# Fitting an antibody Fv to a DUF2589 domain-containing protein

This site on a DUF2589 domain-containing protein from Paenibacillus poses a mixed chemical problem. Its largely helical surface sets leucines and aromatic rings beside carboxylates and lysines, so a binder must cover nonpolar groups while accommodating their charged neighbours. All structures and outcomes here are computed rather than measured, reflecting a model's assessment of the interface.

Target sequence: MFDPTIFDNLKVVLEGCLYDQDADGEAAVTRREDLLDLAGMGRTFRMEMRLPDSPVSAVIQLSAALPDFAAELRGIRLAGMKPGAALEIAYRMPESPADARTDAASELLAKLWGDEDAELLQERTQRSSGGSETSRTFRFIVRFRQKMDESHLEELGPLAEHLIASLKAVEEVWHSPK

Starting Fv: VH: QVQLQESGPGLVKPSETLSLTCTVSGGSISSSIYNWGWIRQPPGKGLEWIGSISHSGSTYYNPSLKSRVTISVDTSKNQFSLKMNSMTAADTAVYYCARTFIRFHLGFGRLSLSDVDYWGQGTLVTVSS VL: QSALTQPPSVSGAPGQRVAISCTGSSANIGAVNSVHWYQQLPRTAPKLLIYGNKYRSSGVPDRFSGSQSGTSASLVITGLQPEDEADYFCQSYDSSTKALVFGTGTKVTVL

Predicted complex (target, then binder):
Amino acid sequence: MFDPTIFDNLKVVLEGCLYDQDADGEAAVTRREDLLDLAGMGRTFRMEMRLPDSPVSAVIQLSAALPDFAAELRGIRLAGMKPGAALEIAYRMPESPADARTDAASELLAKLWGDEDAELLQERTQRSSGGSETSRTFRFIVRFRQKMDESHLEELGPLAEHLIASLKAVEEVWHSPK
Amino acid sequence: QVQLQESGPGLVKPSETLSLTCTVSGGSISSSIYNWGWIRQPPGKGLEWIGSISHSGSTYYNPSLKSRVTISVDTSKNQFSLKMNSMTAADTAVYYCARTFIRFHLGFGRLSLSDVDYWGQGTLVTVSS
Amino acid sequence: QSALTQPPSVSGAPGQRVAISCTGSSANIGAVNSVHWYQQLPRTAPKLLIYGNKYRSSGVPDRFSGSQSGTSASLVITGLQPEDEADYFCQSYDSSTKALVFGTGTKVTVL
């Protein structure tokens, strides 16, 4: 009976680092999910961090799938595959900013996380009811190219601190009047 | 818009201490993605980084100047300061305050200083008897 | 001294291409240490031109481009304009000293 340990070790340390940020008053944990996809044999861990009284949030996500777990259990590195967890960060805000704010936030995130290290994506969601627009949200997604494994455990503290710092910076850019 | 403004004396006597202050406006010095620092340029010469400080007081110094330099931060005033002891004529320069990004490098386990995106106008400091 | 090495000057006629090199060491240019470029017009503060080896700062014309290979970086100005006459500095972070380092500077002259 084996549960892959890479995902669990990363999850426990990351969760602890983020709760430390909450305990220090830097940001609040507003959502936590630990999901199992039975059909795909995948696992996803998410934590949402939010500044006090802010409409902006950051969600950090670890995910792993069956190939990652199988490679870990066999102790084998397959060609083009490494055992570990995929890392993704998403910033969410409920508004329709001018293009200049979108460009500024994109530049900021590329500097903070490294465009070489991560793919940056933008996602716009519009909802309507009864023929009227009821909401519009915007997301910046930072999708890291490298999977995390146990060699990154010491990086999780600095990662958590930088996440909160970046959330504050994104909020400043998004609410700044030009 | 973030703006940086240097203030302090333009003339310093040899062996005395230079004291400069940078006031940050249009943004918060408490932002932890930046370090706040000082760069100087002797007339007609290149740029020399002096050092920087985080909002929490962690410092980075140019090793060649470290023994004479103190950088401090006052988050309540949105200011940071430079003190440089034992000034000589060789220290005559334009002094700039500056904002420097901090970057995270996944896979290398480090935060590091990156680019300088905002500069003050600079203030000339002359060291003369 | 841990300055990055740049040629002291380069020149070109309007419309031509000029390139400025920036040479360092494995401690300050390469793997994790990006190179940034600044333009300093006469009697003004430096202005960020290129960050992260190749990305133009907001408002910088397309004729400015940057690249990095090994322990060297390069700034290229195509379609040289009279207003490009300035001093240009590269900058990186030196991992061994934990310090920012600037290049020695290059004066670009438009003939």

Binder residues are marked HC (heavy chain) or LC (light chain) and numbered sequentially along each chain; all others belong to the target. Initially, CDR-H3 supplies most of the interface. HC Phe104 lies against target Trp113, Pro158, Leu159 and His162, HC Arg103 pairs with target Glu116 and Asp117, and HC Asp115 pairs with target Lys111.

## Trial 1: HC 34 and 106

HC p.Tyr34Lys/p.Leu106Lys is evaluated for its effect on binding, and the prediction is strongly unfavorable. In CDR-H1, HC Lys34 gains a salt bridge to target Glu172. In CDR-H3, HC Lys106 keeps Phe144, exchanges Leu87 for Met148 and hydrogen-bonds to Asp117, Gln146 and Lys147. Placing a charge among nonpolar groups may cost more than these bonds repay, although neither mutation is tested alone. The starting design remains the running best.

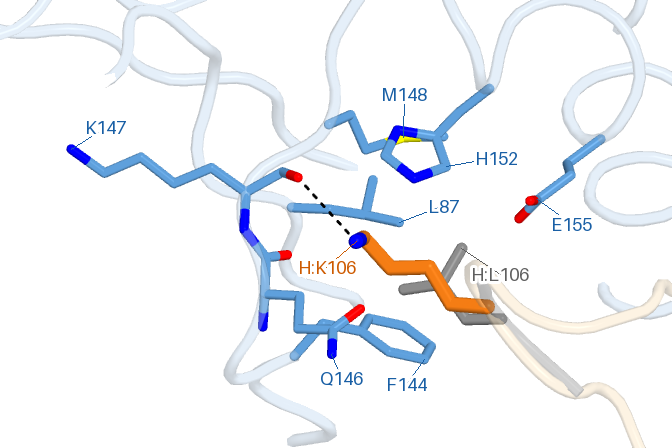
HC p.Leu106Lys is shown with the old side chain gray, the new one orange, and target residues including Leu87, Phe144 and Met148 blue. Each close-up shows one of several predicted models, with close polar atoms joined by dashes; the text follows the consensus of the predictions, so the two can differ.

## Trial 2: HC 33 and 101

In the computational screen, HC p.Ile33Val/p.Phe101Tyr is predicted to strengthen binding. HC Val33 in CDR-H1 retains target Leu112 and Ala165 and adds Ala169. HC Tyr101 in CDR-H3 covers Leu108, Lys111 and Leu112, as phenylalanine does, while HC Arg103 gains Gly114. These conservative changes may refine the fit against the helices, and both are carried forward.

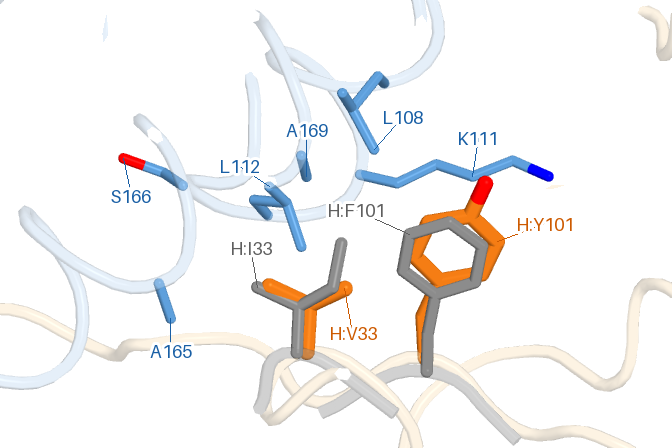
HC p.Ile33Val/p.Phe101Tyr is shown with target Leu108, Leu112, Ala165 and Ala169.

## Trial 3: HC 117 and LC 52

Introducing HC p.Asp117Asn/LC p.Gly52Lys greatly decreases predicted affinity. HC 117 gives up a marginal contact with target Lys111, while LC Lys52 in CDR-L2 newly bonds to the target's Ala110 backbone and Asp115. Elsewhere, HC Asp115 loses Lys111 and LC Tyr51 loses Glu107. A more positive binder surface plausibly suits Lys111 poorly. Neither mutation is kept.

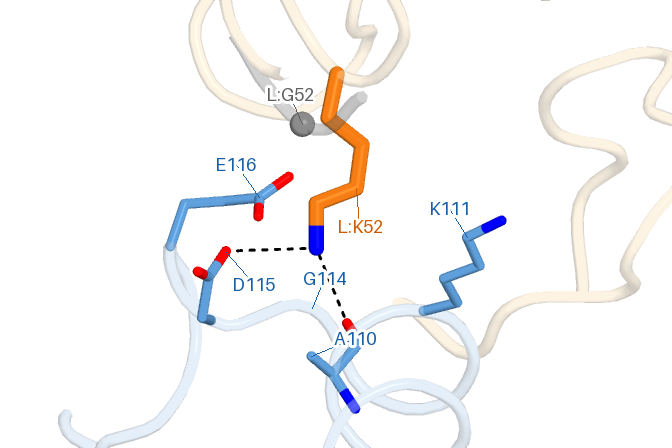
LC p.Gly52Lys is shown with target Ala110, Lys111 and Asp115.

## Trial 4: HC 103 and 109

With HC p.Arg103Tyr/p.Gly109Ile, modelled binding drops sharply. The variant cannot be placed reliably, so its contacts are unknown. Tyrosine cannot reproduce the arginine's salt bridges to target Glu116 and Asp117, and isoleucine may strain CDR-H3 where the HC Gly109 backbone bonds to Glu155. The running best stands.

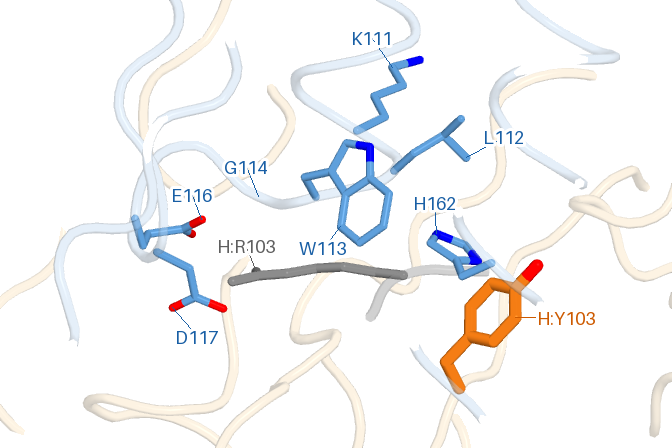
HC p.Arg103Tyr is laid onto the earlier design's pose, with target Gly114, Glu116 and Asp117.

## Trial 5: HC 104 and 115

The predicted effect of HC p.Phe104Val/p.Asp115Trp on binding is strongly unfavorable. HC Val104 keeps only target His162, losing Trp113, Pro158, Leu159 and the backbone hydrogen bond with Leu112. HC Trp115 still rests against Lys111 but cannot form a salt bridge. An underfilled nonpolar patch and the lost charge pairing may both contribute, and the variant is discarded.

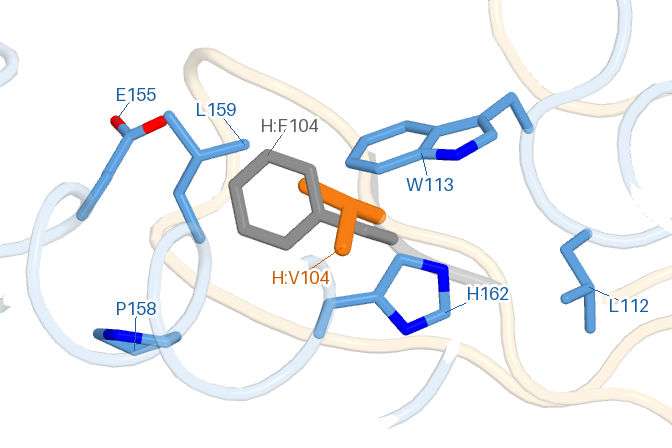
HC p.Phe104Val is shown with target Trp113, Pro158, Leu159 and His162.

## Trial 6: HC 103 and LC 52

HC p.Arg103Asn/LC p.Gly52Glu is predicted to weaken binding. HC Asn103 trades the salt bridges with target Glu116 and Asp117 for a hydrogen bond to the Lys111 backbone. LC Glu52 brings a carboxylate near target Asp115, where glycine has no stable contact. Both changes appear ill suited to this acidic stretch, even though LC Lys54 gains a salt bridge there. Neither is retained.

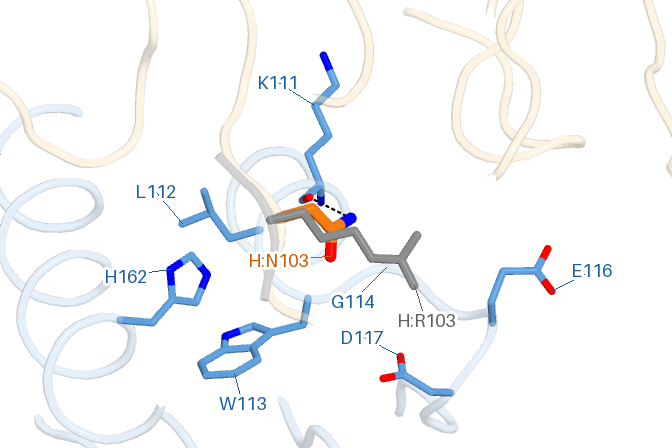
HC p.Arg103Asn is shown with target Lys111, Glu116 and Asp117.

## Trial 7: HC 104 and LC 51

Introducing HC p.Phe104Leu/LC p.Tyr51Glu greatly lowers computed affinity. HC Leu104 preserves packing with target Pro158, Leu159 and His162 but loses Trp113 and the Leu112 backbone bond. In the framework, LC Glu51 keeps Lys111 but loses Glu107. Leucine may lack the ring's reach, and glutamate may be unwelcome near Glu107. The running best is unchanged.

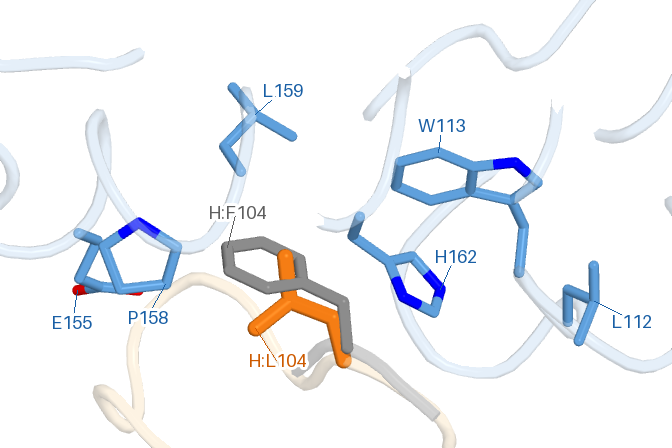
HC p.Phe104Leu is shown with target Leu112, Trp113, Leu159 and His162.

## Trial 8: HC 104 and LC 51

With HC p.Phe104Glu/LC p.Tyr51Glu, binding falls steeply, according to the model. No dependable arrangement of the complex emerges. The preceding variant differs only in having leucine at HC 104 and can still be placed, suggesting that the patch around target Trp113 and Leu159 accepts a carboxylate poorly. Both mutations are dropped.

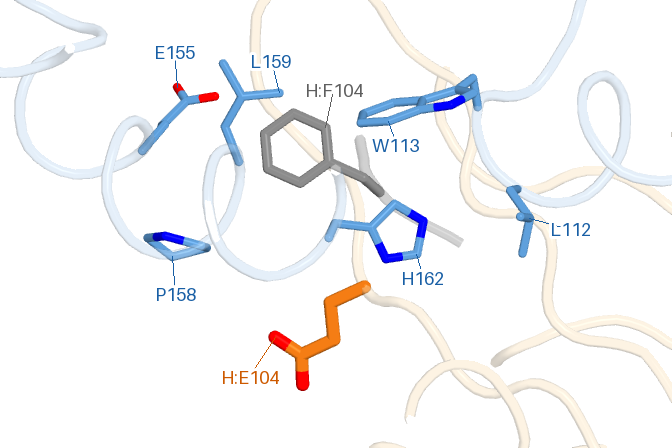
HC p.Phe104Glu is laid onto the earlier design's pose, with target Trp113, Glu155 and Leu159.

## Trial 9: HC 101 and 104

HC p.Tyr101Gln/p.Phe104Lys is evaluated for binding, and the computed call is strongly unfavorable. Polar side chains replace the rings covering target Leu108, Leu112, Trp113 and Leu159. Lost nonpolar packing is a reasonable explanation, but the binding geometry is too uncertain to assign new contacts. The running best stands.

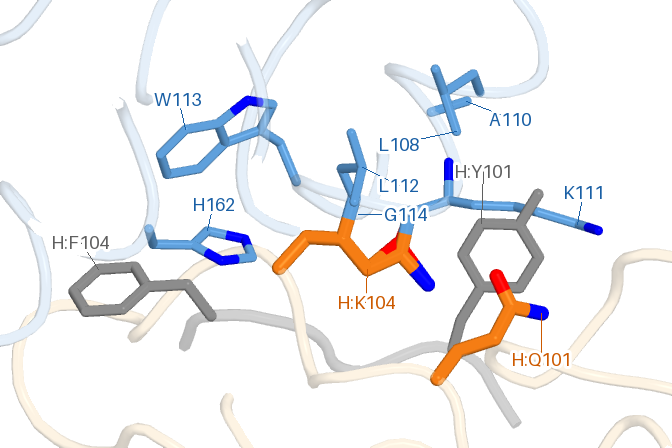
HC p.Tyr101Gln/p.Phe104Lys is shown with target Leu108, Leu112, Trp113 and His162.

## Trial 10: HC 106 and 107

The screen predicts that HC p.Leu106Ala/p.Gly107Ile greatly weakens binding. HC Ala106 retains target Phe144 but no longer reaches Met148. HC Ile107 meets Gln146 while forfeiting the glycine's backbone hydrogen bond to Glu155. Reduced packing, a less accommodating backbone or both could be responsible, and neither mutation is kept.

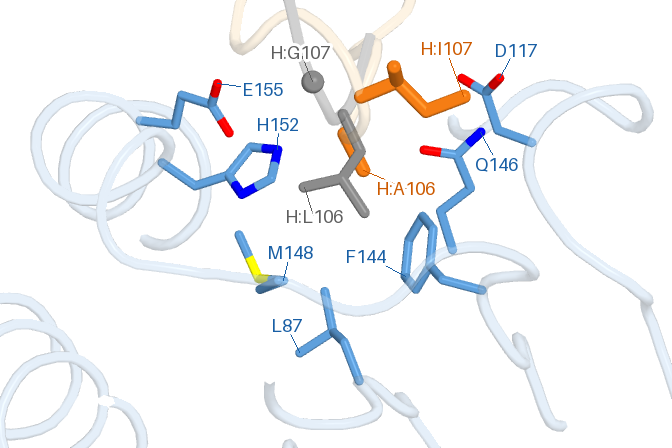
HC p.Leu106Ala/p.Gly107Ile is shown with target Phe144, Gln146, Met148 and Glu155.

## Trial 11: HC 110 and LC 55

Introducing HC p.Arg110Gly/LC p.Tyr55Asn increases predicted affinity. HC Arg110 has no lasting target contact, and its replacement only grazes Glu155. LC Asn55 in CDR-L2 keeps the hydrogen bond to target Asp115 without the tyrosine's packing. Meanwhile, HC Phe104 exchanges Pro158 for Phe144 and Glu155, and HC Leu106 exchanges Met148 for Gln146. Glycine may let CDR-H3 settle differently, but the mutations' effects cannot be separated. Both enter the running best.

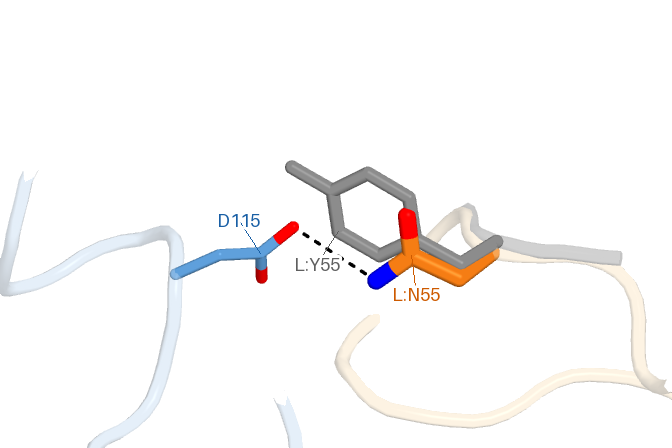
LC p.Tyr55Asn is shown with target Asp115.

## Trial 12: HC 33 and 102

With HC p.Val33Asp/p.Ile102Val, modelled binding drops. HC Asp33 loses target Ala169 and sets a charge against Leu112 and Ala165. In CDR-H3, HC Val102 only brushes Leu112 and His162, whereas isoleucine packs against the histidine. Both changes probably erode nonpolar contact, and the pair is set aside.

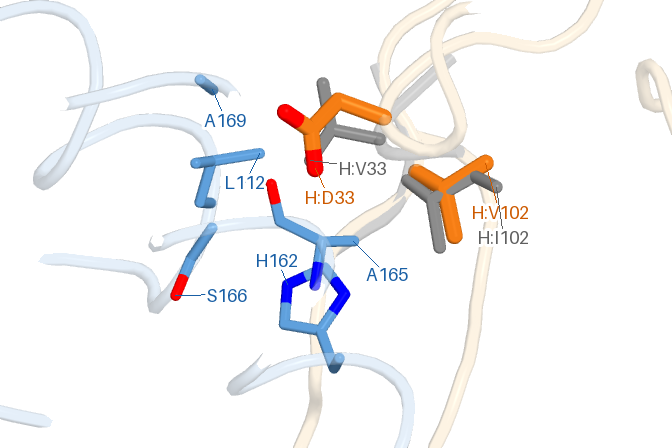
HC p.Val33Asp/p.Ile102Val is shown with target Leu112, His162, Ala165 and Ala169.

## Trial 13: HC 32 and 104

For HC p.Ser32Asp/p.Phe104Val, the binding prediction is strongly unfavorable. HC Asp32 in CDR-H1 meets target Ala165 more fully than serine does. HC Val104 retains Leu159 and His162 but loses Trp113, Phe144, Glu155 and the Leu112 backbone bond. Valine again accompanies a large decline, now with a different partner, which points toward the missing ring. The running best is retained.

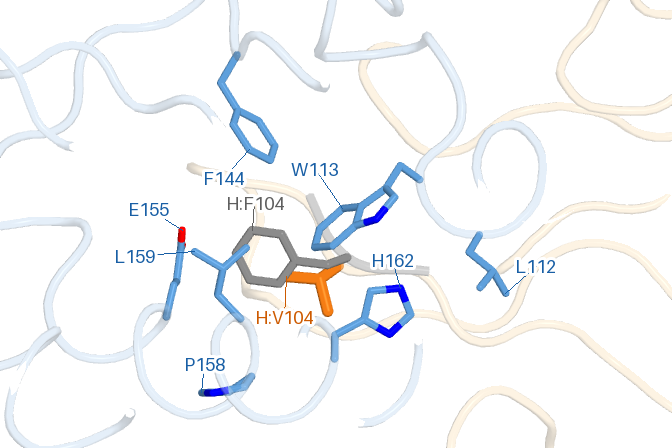
HC p.Phe104Val is shown with target Trp113, Phe144, Leu159 and His162.

## Trial 14: HC 111 and LC 51

HC p.Leu111Phe/LC p.Tyr51Arg is predicted to weaken binding. HC Phe111 in CDR-H3 keeps the leucine's contacts with target Pro158 and His162. LC Arg51 stays against Lys111 and gains salt bridges to target Glu107 and Asp115. However, HC Arg99 now approaches the like-charged Lys111, and HC Tyr101 loses Leu108 and Leu112. These shifts may together outweigh the new pairings. Neither mutation advances.

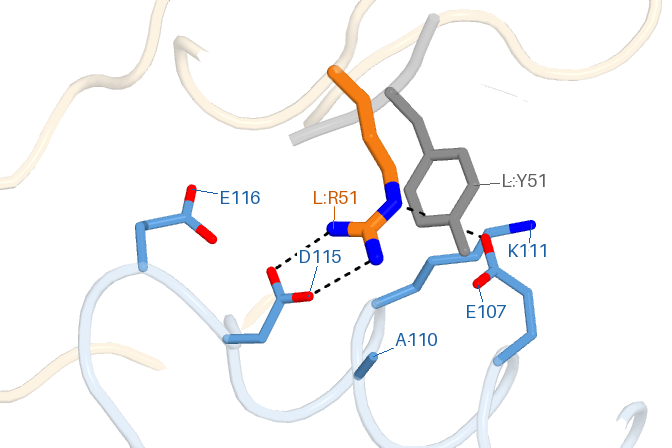
LC p.Tyr51Arg is shown with target Glu107, Lys111 and Asp115.

## Trial 15: HC 106 and 115

Introducing HC p.Leu106Ile/p.Asp115Glu leaves predicted affinity about the same. HC Ile106 keeps target Phe144, Gln146 and His152 and adds Leu87 and Met148. HC Glu115 touches Lys111 without the aspartate's salt bridge. Broader packing may offset that loss, and the running best is not replaced.

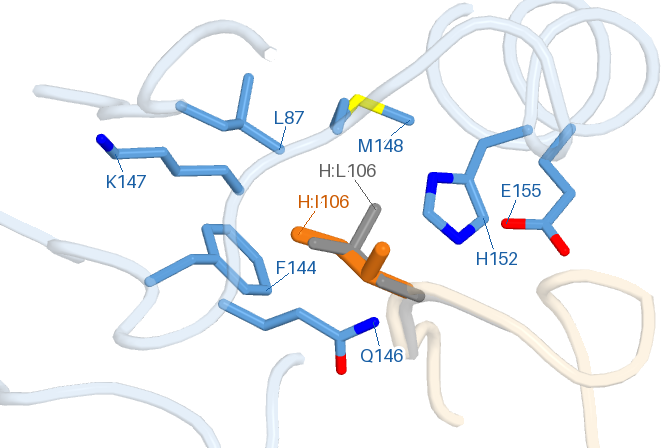
HC p.Leu106Ile is shown with target Leu87, Phe144, Met148 and His152.

## Trial 16: HC 102 and 106

With HC p.Ile102Leu/p.Leu106Tyr, modelled binding holds roughly steady. HC Tyr106 preserves the leucine's contacts, adding target Met148 and a hydrogen bond to the Gln146 backbone. HC Leu102 has only a tenuous hold on His162, HC Tyr101 loses Leu108 and Leu112, and HC Gly107 loses Glu155. Gains and losses appear to balance, and neither mutation is adopted.

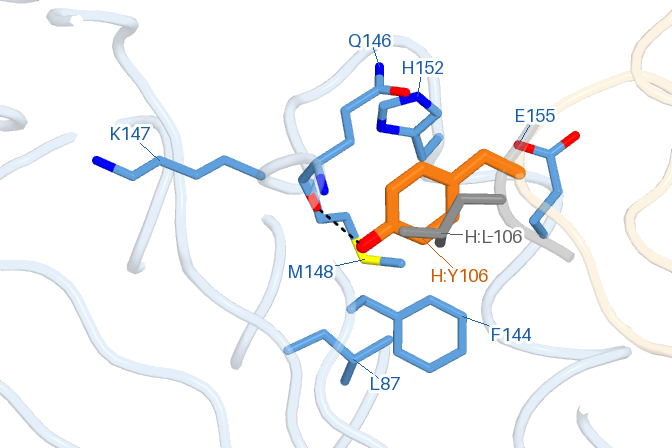
HC p.Leu106Tyr is shown with target Phe144, Gln146, Met148 and His152.

## Final design and target preferences

The best design overall comes from trial 11 and carries HC p.Ile33Val/p.Phe101Tyr/p.Arg110Gly with LC p.Tyr55Asn. Its predicted binding is far better than that of the starting design, and its interface is modelled with confidence.

Final Fv: VH: QVQLQESGPGLVKPSETLSLTCTVSGGSISSSVYNWGWIRQPPGKGLEWIGSISHSGSTYYNPSLKSRVTISVDTSKNQFSLKMNSMTAADTAVYYCARTYIRFHLGFGGLSLSDVDYWGQGTLVTVSS VL: QSALTQPPSVSGAPGQRVAISCTGSSANIGAVNSVHWYQQLPRTAPKLLIYGNKNRSSGVPDRFSGSQSGTSASLVITGLQPEDEADYFCQSYDSSTKALVFGTGTKVTVL

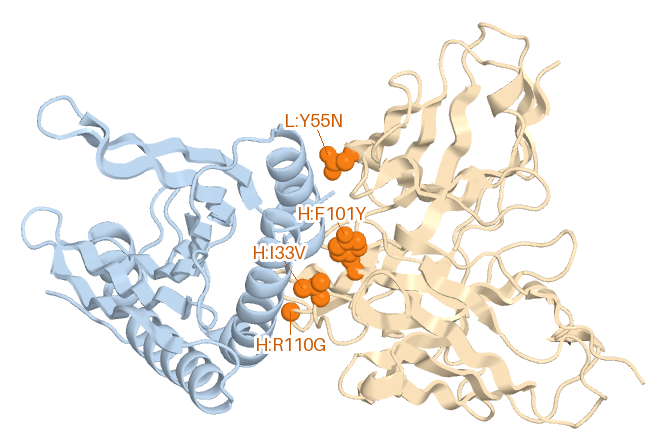
The final complex is shown with the target pale blue, the binder pale orange and side chains differing from the start as orange spheres.

Because mutations come in pairs, preferences at single positions are inferences. The predictions favor a nonpolar core centred on phenylalanine at HC 104, against target Trp113, Leu159 and His162. Around it they favor valine at HC 33, tyrosine at HC 101 and aliphatic residues at HC 102 and 111. HC 106 appears to accept sizeable uncharged side chains (leucine, isoleucine or tyrosine) beside Phe144. Glycines at HC 107, 109 and 110 suit the loop whose backbone engages Glu155.

At the charged edge, the predictions favor HC Arg103 facing target Glu116 and Asp117, an acidic HC 115 and LC Tyr51 beside Lys111, and LC Asn55 bonding to target Asp115. They argue against shrinking HC 104, placing charges on the nonpolar patches, adding bulk at HC 107 or 109, and gaining peripheral salt bridges at the expense of established contacts.